# A nanobody against a Lachnospiraceae zinc-ribbon protein

The target is a zinc-ribbon domain-containing protein from an unclassified member of the Lachnospiraceae, possibly one domain of the full protein.

Target sequence: MAFGAKKDNTSAEVKSIEASLKQVEDTQKRMVYQLGELFYESNKDNEGIDEIYKEKVDTIKKLEYNAKVWNNRKLKTQGLRMCDNCGNTLPYDSSFCNKCGYKLQPVSEELVII

The binder is a nanobody (VHH) of 119 residues.

Starting sequence: QVQLVESGGGLVQPGGSLRLSCAASGSDIRLLTVGWYRQAPGEQRESVASMNIGGTTKYADSVKGRFTISRDNAKNTVALQMNSLKPEDTAVYYCHAKEREGLGYEHYWGQGTQVTVSS

Here is the predicted structure of the unmutated complex.
């Protein structure tokens, strides 16, 4: 009697279904994340949003600032900085951006508390 | 990947009007913060107008009431209507877009179109 053949079919079918479920779950997670990004970008300067969203928007702003500080620290160890006006990377001790002419300001160096 | 191409620049008399257009490719303009910058010779490139993905606009004080930014989602274009033009509006005008990427933004620039306001 070939008991293993039926069990193997069921196991392969289950694995195929699980792969399809995973794809659906991953797609849903991507859509929920994108919805949050769209809301943030549309509303980050909107003072009229509900307080429950305002708290998250404010936290994201602080995280973006801290990420900029960490990137500035990384660039500084490489002898570099970024122009705040056009995004050009240039020597750390530059006074002006050689791409857009912007007078460079001191890089942001201090993290904020979340 | 986002490419921006400006058009509509030219020579115009003071008090005249001009409409700049920016064709975007490589991304849906509805997902971008878009805007216009300008740069006169020897000066810094400065923001003129911007629109976020929610449609909120911002303008430089020097152009408020005279310039209007708009977008056409079907054509994937951004426009700048410039009315009551003055000699001080003479500059190269750049289309700008930014797209959220990870913890920051990617910035995209057009090559620029010349606007000259002169008698």
């Amino acid at each position: 009697m070939a008991f293993g053949a039926k069990k193997d079919n069921t196991s392969a079918e289950v694995k195929s279904i699980e792969a399809s479920l995973k794809q659906v779950e991953d797609t849903q997670k991507r859509m929920v994340y994108q919805l949050g990004e769209l809301f943030y970008e549309s509303n980050k300067d909107n003072e009229g949003i509900d307080e429950i969203y305002k708290e998250k928007v404010d936290t994201i702003k602080k995280l973006e600032y801290n990420a900029k500080v960490w990137n500035n620290r990384k660039l500084k160890t490489q002898g570099l900085r970024m122009c705040d006006n056009c995004g050009n990377t240039l020597p750390y001790d530059s006074s002006f951006c050689n791409k857009c002419g912007y007078k460079l300001q001191p890089v942001s160096e201090e993290l904020v508390i979340i | 990947q986002v490419q921006l191409v400006e058009s509509g620049g030219g020579l115009v008399q003071p008090g005249g009007s001009l409409r700049l257009s920016c064709a975007a490719s490589g991304s849906d303009i509805r997902l971008l913060t878009v805007g216009w910058y300008r740069q006169a010779p020897g000066e810094q490139r400065e923001s003129v107008a911007s629109m976020n993905i929610g449609g909120t606009t911002k303008y430089a004080d020097s152009v408020k009431g005279r310039f209007t930014i708009s977008r056409d989602n079907a054509k994937n274009t951004v426009a700048l209507q410039m009315n009551s033009l003055k000699p001080e509006d003479t500059a190269v005008y750049y289309c700008h877009a930014k797209e959220r990427e990870g913890l920051g933004y990617e910035h995209y620039w057009g090559q620029g179109t010349q606007v000259t306001v002169s008698s």

The site has two parts. A helical face presents the acidic Glu37, Glu41 and Glu64 alongside Leu38, Tyr40, Ser42, Ala67 and Asn71, with Lys44 and Asp45 in an adjoining loop. A cysteine-bearing region, mostly loops, contributes Asn85 to Gly87 and Lys99 to Lys103. The nanobody initially meets the helical face with its CDR2 and CDR3 loops and the cysteine-bearing region with its framework. Numbering is sequential along each chain.

All structures and binding outcomes here are computed predictions, and none comes from an experiment. Each mutant is built on the current lead, at first the starting design, and replaces it only by scoring above it.

## 1. K58Y/R100N

The binder's Lys58, in CDR2, forms a salt bridge with target Asp45. Its Arg100, in CDR3, lies against target Glu37 and Tyr40 and pairs with Glu37, Glu41 and Glu64. The mutant scores below the starting design and cannot be placed reliably on the target. Losing two positive charges opposite acidic residues is a plausible cause, though their effects cannot be separated.

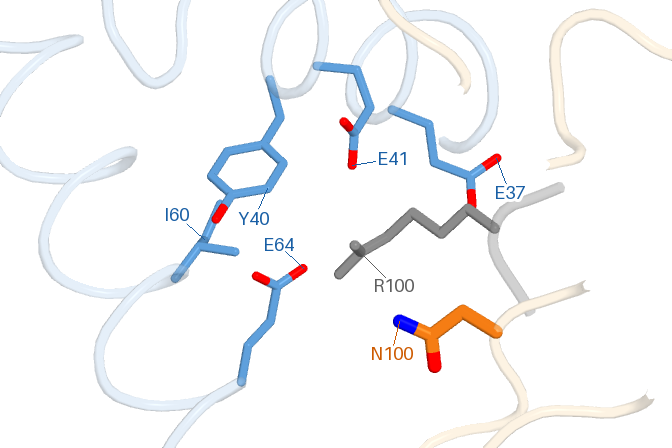
R100N, with the old side chain in gray, the new one in orange, and target Glu37, Tyr40, Glu41, Ile60 and Glu64 in blue. Only one of the repeated predictions is pictured each time, with dashes for its possible hydrogen bonds; the text follows the consensus of the predictions, so the two can differ.

## 2. G54A/R100G

Gly54 in the binder's CDR2 only grazes target Ser42, while binder Arg100 engages the glutamate cluster. With alanine and glycine in their places, predicted affinity is lower and the binding mode is uncertain. Glycine offers the glutamates neither charge nor a side chain, which may be the problem, but the added methyl at 54 could also contribute.

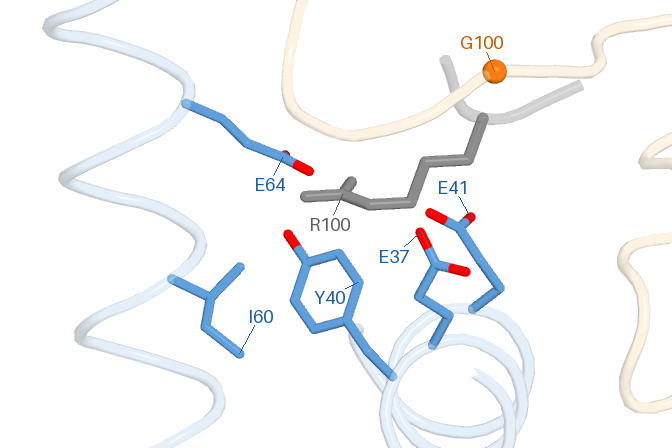
R100G laid onto the earlier design's pose, near target Glu37, Tyr40, Glu41 and Glu64.

## 3. G54A/R100Y

The same alanine goes in beside target Ser42, and tyrosine now replaces the salt-bridging Arg100 of the binder. This mutant scores below the current lead, with no dependable pose. Tyrosine supplies bulk and a hydroxyl but cannot form an ion pair. Since G54A is present again, the loss cannot be assigned to position 100 alone.

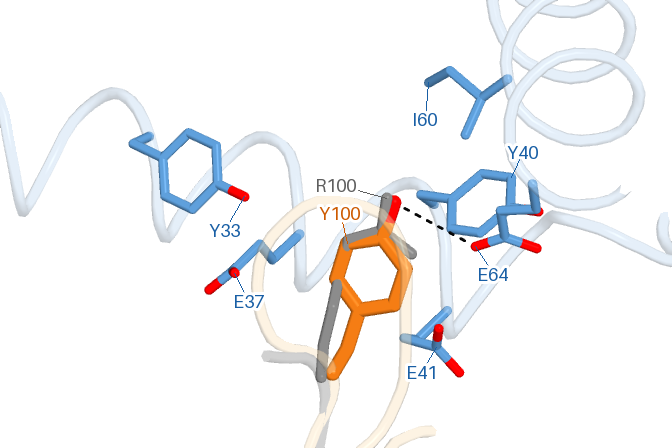
R100Y among target Tyr33, Glu37, Tyr40, Glu41 and Glu64.

## 4. N52Y/I53N

In the binder's CDR2, Asn52 hydrogen-bonds to the backbone of target Ser42, and Ile53 rests against target Leu38 and Glu41. Predicted affinity is lower for the mutant, whose position on the target is unresolved. A large ring may be unable to reproduce the short amide's hydrogen bond, and asparagine is a polar partner for a leucine surface.

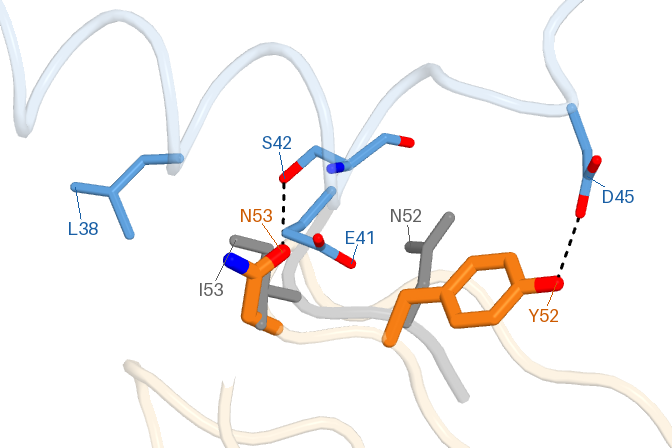
N52Y/I53N beside target Leu38, Glu41, Ser42 and Asp45.

## 5. I53W/Y105D

Tryptophan replaces binder Ile53, which meets target Leu38 and Glu41. Aspartate replaces Tyr105 in CDR3, which lies against target Glu41 and hydrogen-bonds to both it and Lys44. The pair scores below the current lead and yields no trustworthy complex. Aspartate would bring a negative charge toward Glu41, and tryptophan may be too large for its place.

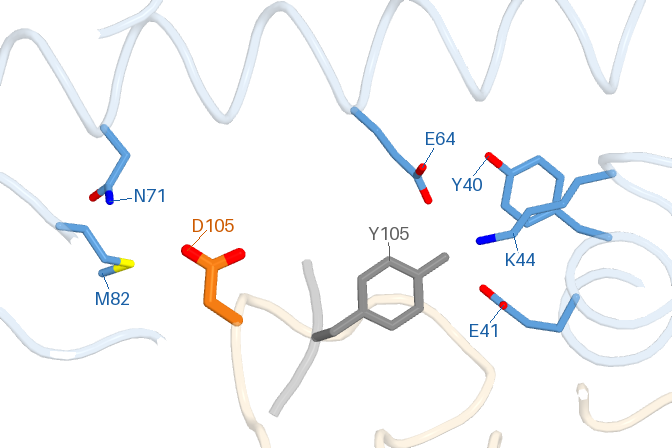
Y105D laid onto the earlier design's pose, with target Tyr40, Glu41, Lys44 and Glu64.

## 6. I53H/G54Y

Two rings enter CDR2, where binder Ile53 contacts target Leu38 and Glu41 and Gly54 skims Ser42. Predicted affinity is lower, and the model settles on no clear arrangement. This stretch runs close to the target helix, so crowding is a reasonable inference. The starting design remains the current lead.

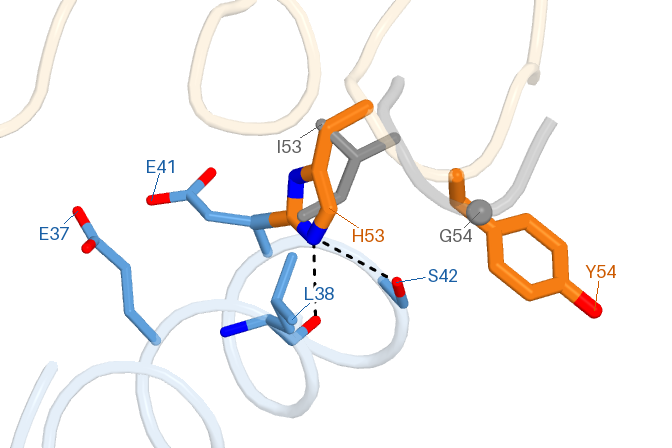
I53H/G54Y facing target Glu37, Leu38, Glu41 and Ser42.

## 7. G104L

The binder's Gly104, in CDR3, has no persistent contact with the target. The leucine mutant scores above the starting design and becomes the current lead.

Leu104 settles against target Ala67 and Asn71. Elsewhere, binder His107 meets target Gly87, and Trp109 gains a hydrogen bond to the backbone of target Cys86. Binder Gln44 picks up target Gly101 while losing its hydrogen bond to the Lys103 backbone. This lone substitution earns the credit, probably by covering helix surface that glycine left bare, and perhaps by making the loop less flexible.

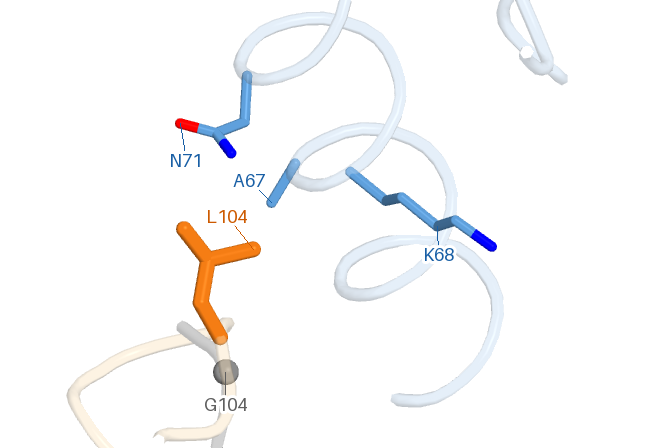
G104L next to target Ala67, Lys68 and Asn71.

## 8. G54P/L103F

In the current lead, the backbone of binder Gly54 hydrogen-bonds to target Ser42, and Leu103 in CDR3 contacts target Glu64 and Ala67. The mutant's predicted affinity is lower. Pro54 still touches Ser42 but lacks the hydrogen bond, as expected of a residue with no backbone NH. Phe103 keeps Ala67 but not Glu64, and binder Arg45 and Trp109 lose their contacts with target Lys99. Either substitution could be responsible.

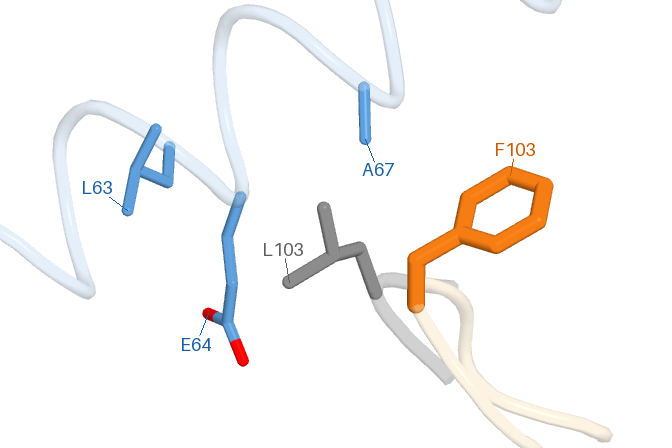
L103F beside target Leu63, Glu64 and Ala67.

## 9. L104V/Y105N

Binder Leu104 covers target Ala67 and Asn71, while Tyr105 lies against target Glu41 and hydrogen-bonds to Glu41, Lys44 and Glu64. The mutant scores far below the current lead and has no credible docking position. Both replacements keep some of the old chemistry, one nonpolar and one hydrogen-bonding, but both are shorter and may fail to reach their partners.

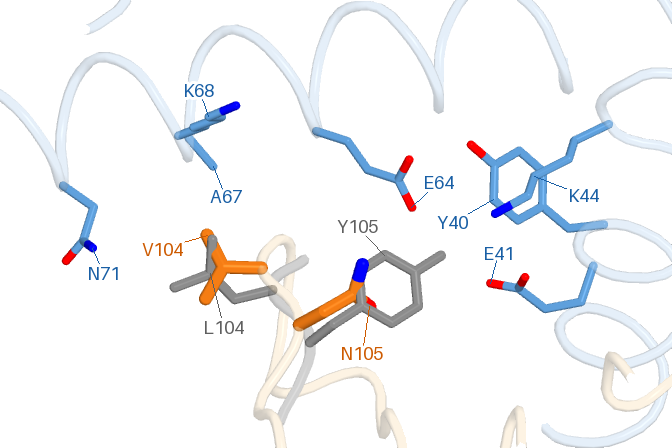
L104V/Y105N with target Glu41, Lys44, Glu64, Ala67 and Asn71.

## 10. K58Y/L104Y

Tyrosines replace binder Lys58, the partner of target Asp45, and Leu104, which sits on target Ala67 and Asn71. Predicted affinity is lower. Tyr104 keeps both contacts, but Tyr58 finds no lasting partner. Binder Arg100 moves against target Glu64 and loses its salt bridge to Glu37. Binder Arg45 and His107 also let go of target Lys99 and Gly87, respectively. The cost may lie in the missing charge or in a loop displaced by the larger ring.

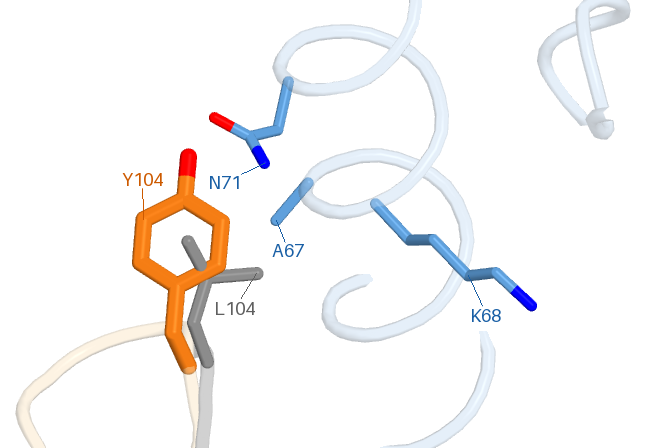
L104Y against target Ala67, Lys68 and Asn71.

## 11. K58V/R100W

Nonpolar residues replace binder Lys58, paired with target Asp45, and Arg100, paired with target Glu37, Glu41 and Glu64. The result scores below the current lead. Val58 makes no regular contact, while Trp100 spreads across Tyr40 and all of those glutamates. The site evidently has room for a ring, but covering carboxylates without balancing their charge is likely to be a poor exchange.

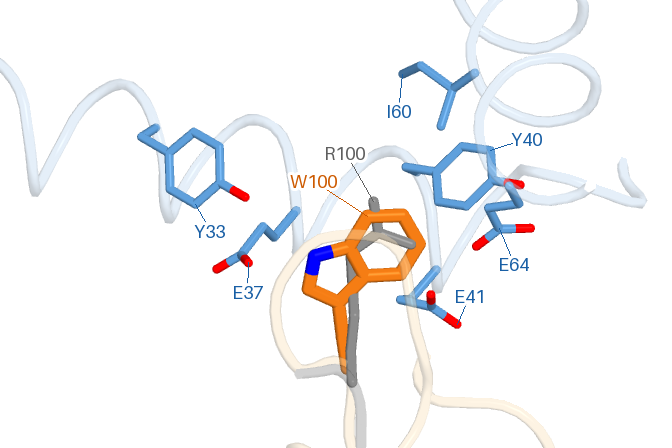
R100W among target Tyr33, Glu37, Tyr40, Glu41 and Glu64.

## 12. L103P

Proline replaces binder Leu103, which leans on target Glu64 and Ala67. Predicted affinity is far lower, and no reliable pose emerges. Proline shortens the side chain and restricts the backbone, so it may distort the stretch of CDR3 that presents Leu104 and Tyr105. The G104L design stays the current lead.

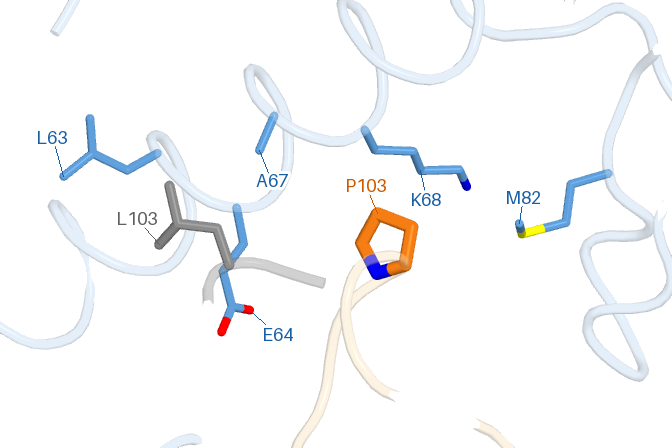
L103P laid onto the earlier design's pose, near target Leu63, Glu64, Ala67 and Lys68.

## 13. R30S/R100K

The binder's Arg30, in CDR1, has no settled contact. Its Arg100 forms salt bridges with the target's glutamate cluster and lies against Tyr40 and Glu41. This mutant scores above the current lead and takes its place, carrying both substitutions forward.

Ser30 likewise stays clear of the target. Lys100 pairs with Glu41 and Glu64 and rests against Glu64, giving up Glu37 and Tyr40. Unlike the earlier replacements at 100, lysine preserves the positive charge, which probably makes it acceptable. The contacts do not explain the gain, and either substitution may supply it.

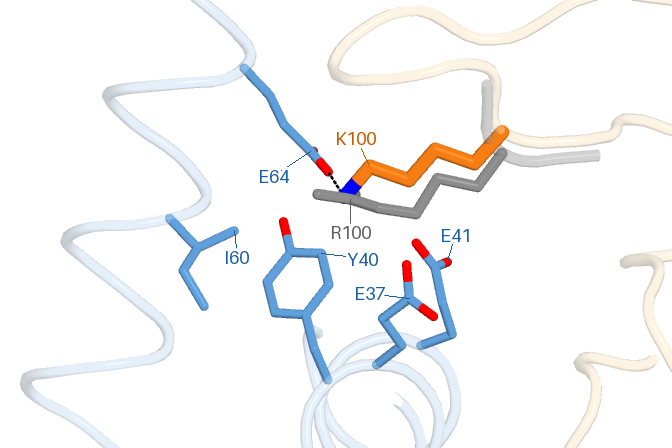
R100K with target Glu37, Tyr40, Glu41, Ile60 and Glu64.

## 14. T56E/L103F

Thr56 in the binder's CDR2 brushes target Ser42, and binder Leu103 now contacts only target Ala67. The mutant scores far below the current lead. Glu56 and Phe103 keep those same contacts, but binder Asn52 and Gly54 both lose their hydrogen bonds to Ser42. Binder Lys98 also leaves the like-charged target Lys44, a relief that is evidently insufficient. A loosened CDR2, possibly from adding an acid near an acidic face, may explain the drop.

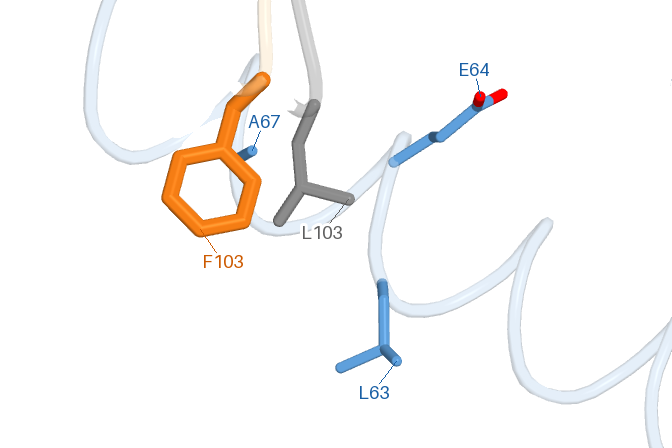
L103F near target Leu63, Glu64 and Ala67.

## 15. I53V/Y105T

Valine trims binder Ile53, which touches target Leu38 and Glu41. Threonine replaces Tyr105, which lies against target Glu41 and Glu64 and hydrogen-bonds to both and to Lys44. Predicted affinity is far lower, and the placement is doubtful. The change at 53 is chemically mild, so suspicion falls on 105, where threonine retains a hydroxyl without the ring that extends its reach. No mutant tests that change alone.

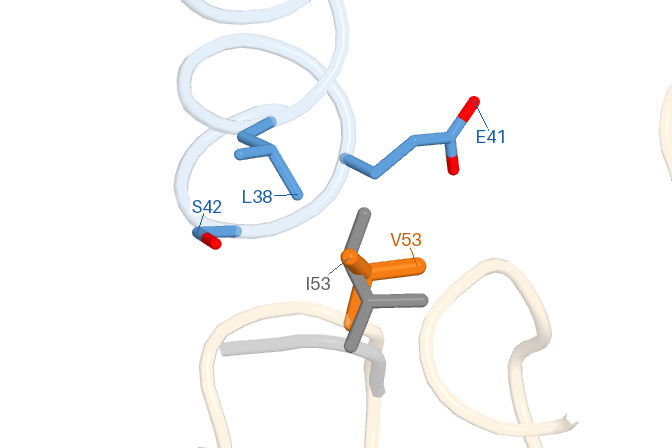
I53V beside target Leu38, Glu41 and Ser42.

## 16. K58D/L103F

Aspartate reverses the charge of binder Lys58, opposite target Asp45, and phenylalanine replaces Leu103 on target Ala67. The combination scores far below the current lead. Asp58 has no stable partner, while Phe103 keeps Ala67. Binder Asn52 loses its hydrogen bond to target Ser42, and Lys100 no longer rests against target Glu64. Binder Gln44 regains the target Lys103 backbone and Lys98 moves away from target Lys44, without compensating. Repulsion from Asp45 is plausible, although L103F has accompanied a loss each time.

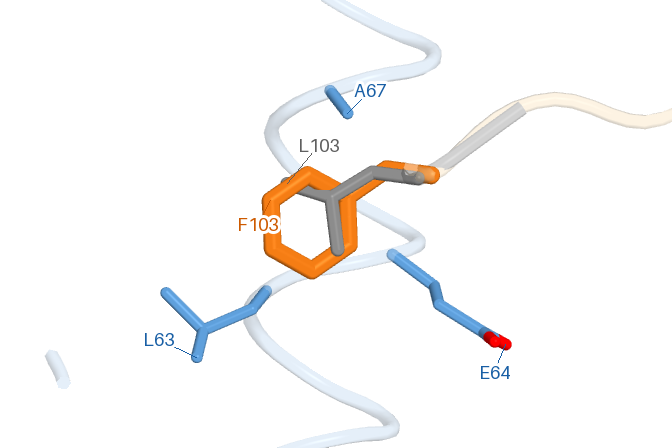
L103F with target Leu63, Glu64 and Ala67.

## 17. I53P/E99G

Binder Ile53 lies against target Leu38 and Glu41, whereas Glu99 in CDR3 has no consistent contact. Predicted affinity is higher, and the mutant becomes the current lead with both substitutions.

Pro53 retains Glu41, Gly99 makes no steady contact, and binder Leu31 in CDR1 now meets target Glu37 and Leu38. Binder Lys98 is no longer close to target Lys44. The salt bridge from binder Lys58 to target Asp45 and the contact from binder Leu103 to target Ala67 both disappear, so neither is indispensable. Proline may stabilize the CDR2 turn, while removing Glu99 may ease repulsion from the acidic face or free CDR3 to adjust. Their shares are unknown.

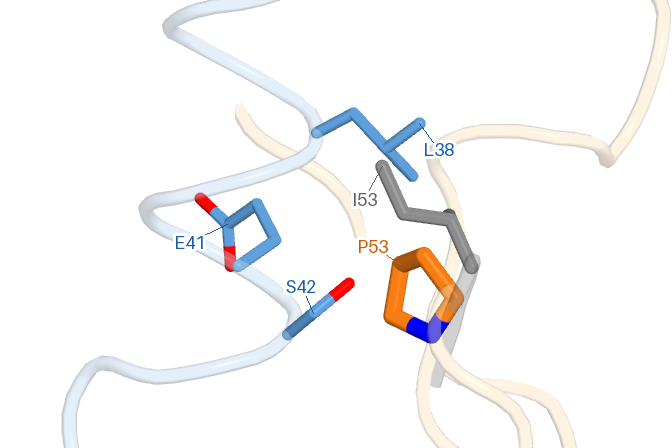
I53P next to target Leu38, Glu41 and Ser42.

## 18. L104T/H107T

Threonines replace two of the binder's CDR3 residues: Leu104, on target Ala67 and Asn71, and His107, on target Cys86 and Gly87. The mutant scores far below the current lead. Thr107 hydrogen-bonds to the Cys86 backbone in place of the ring's packing, and Thr104 only just reaches Asn71. The new hydrogen bond apparently cannot repay the surface uncovered at both positions.

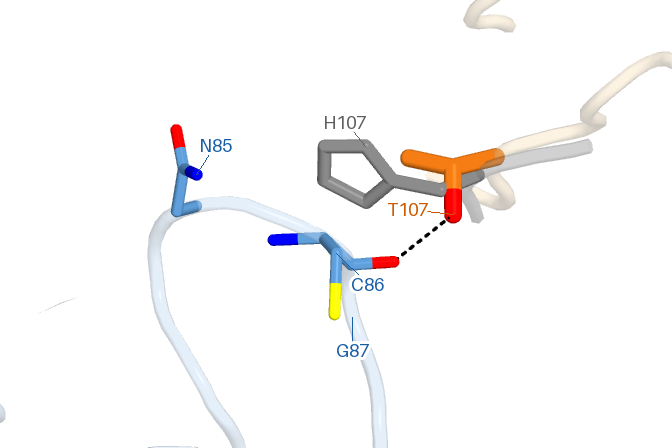
H107T beside target Asn85, Cys86 and Gly87.

## 19. L104D/H107F

Aspartate replaces binder Leu104 over target Ala67 and Asn71, and phenylalanine replaces His107 against target Cys86 and Gly87. Predicted affinity is far lower. Asp104 has only a glancing contact with Asn71, Phe107 keeps Gly87 but not Cys86, and binder Leu31 adds target Gln34. A short, charged side chain probably suits the Ala67 patch poorly, though the change at 107 may share the cost.

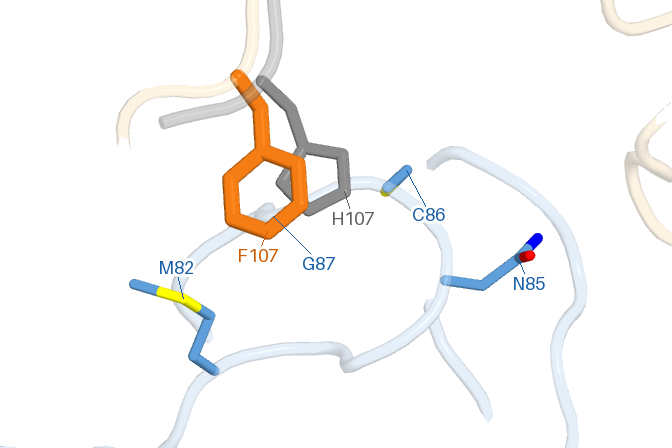
H107F near target Met82, Asn85, Cys86 and Gly87.

## The resulting design

The best design overall is mutant 17, which carries R30S/I53P/E99G/R100K/G104L. It scores far above the starting design, and its interface is predicted with confidence.

Final sequence: QVQLVESGGGLVQPGGSLRLSCAASGSDISLLTVGWYRQAPGEQRESVASMNPGGTTKYADSVKGRFTISRDNAKNTVALQMNSLKPEDTAVYYCHAKGKEGLLYEHYWGQGTQVTVSS

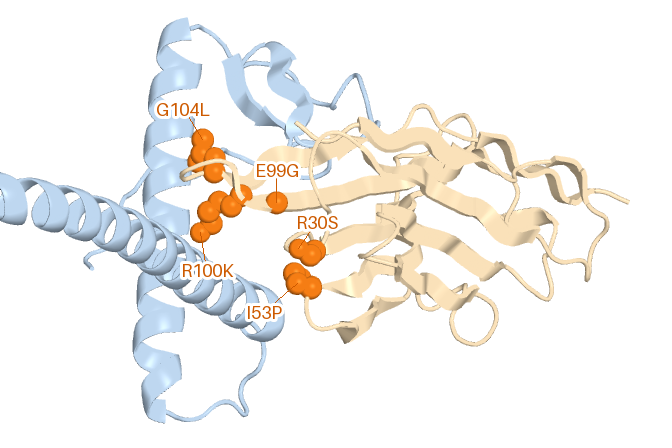
The whole final complex, with the target in pale blue, the binder in pale orange and the side chains that differ from the start as orange spheres.

## What the predictions favor

On the helical face, the predictions favor a CDR3 that combines charge, reach and nonpolar cover. Binder position 100 does best with a positive side chain, finally a lysine paired with target Glu64. Tyr105 links target Glu41, Lys44 and Glu64, and every mutant that shortens it loses a reliable pose. Leucine at 104, over target Ala67 and Asn71, is the only gain traced to a single substitution.

Around target Glu41 and Ser42, the preferred CDR2 is compact, with Pro53 between the hydrogen-bonding Asn52 and Gly54, while binder Leu31 covers target Glu37 and Leu38. In the cysteine-bearing region, binder His107 and Trp109 hold target Cys86, with His107 also on Gly87. Framework Gln39 and Arg45 hydrogen-bond to the backbone of target Cys100, Arg45 also bonds to target Asn85, and Gln44 lies against target Gly101 and Tyr102. These framework residues are never varied, so their preferences are untested.

The clearest thing to avoid is proline at binder position 103. On the weaker evidence of paired substitutions, the predictions also disfavor a neutral residue at 100, phenylalanine at 103, short or polar residues at 104, bulky rings at 52 to 54, replacement of Lys58, Gly54 or His107, and new acidic side chains facing this glutamate-rich surface.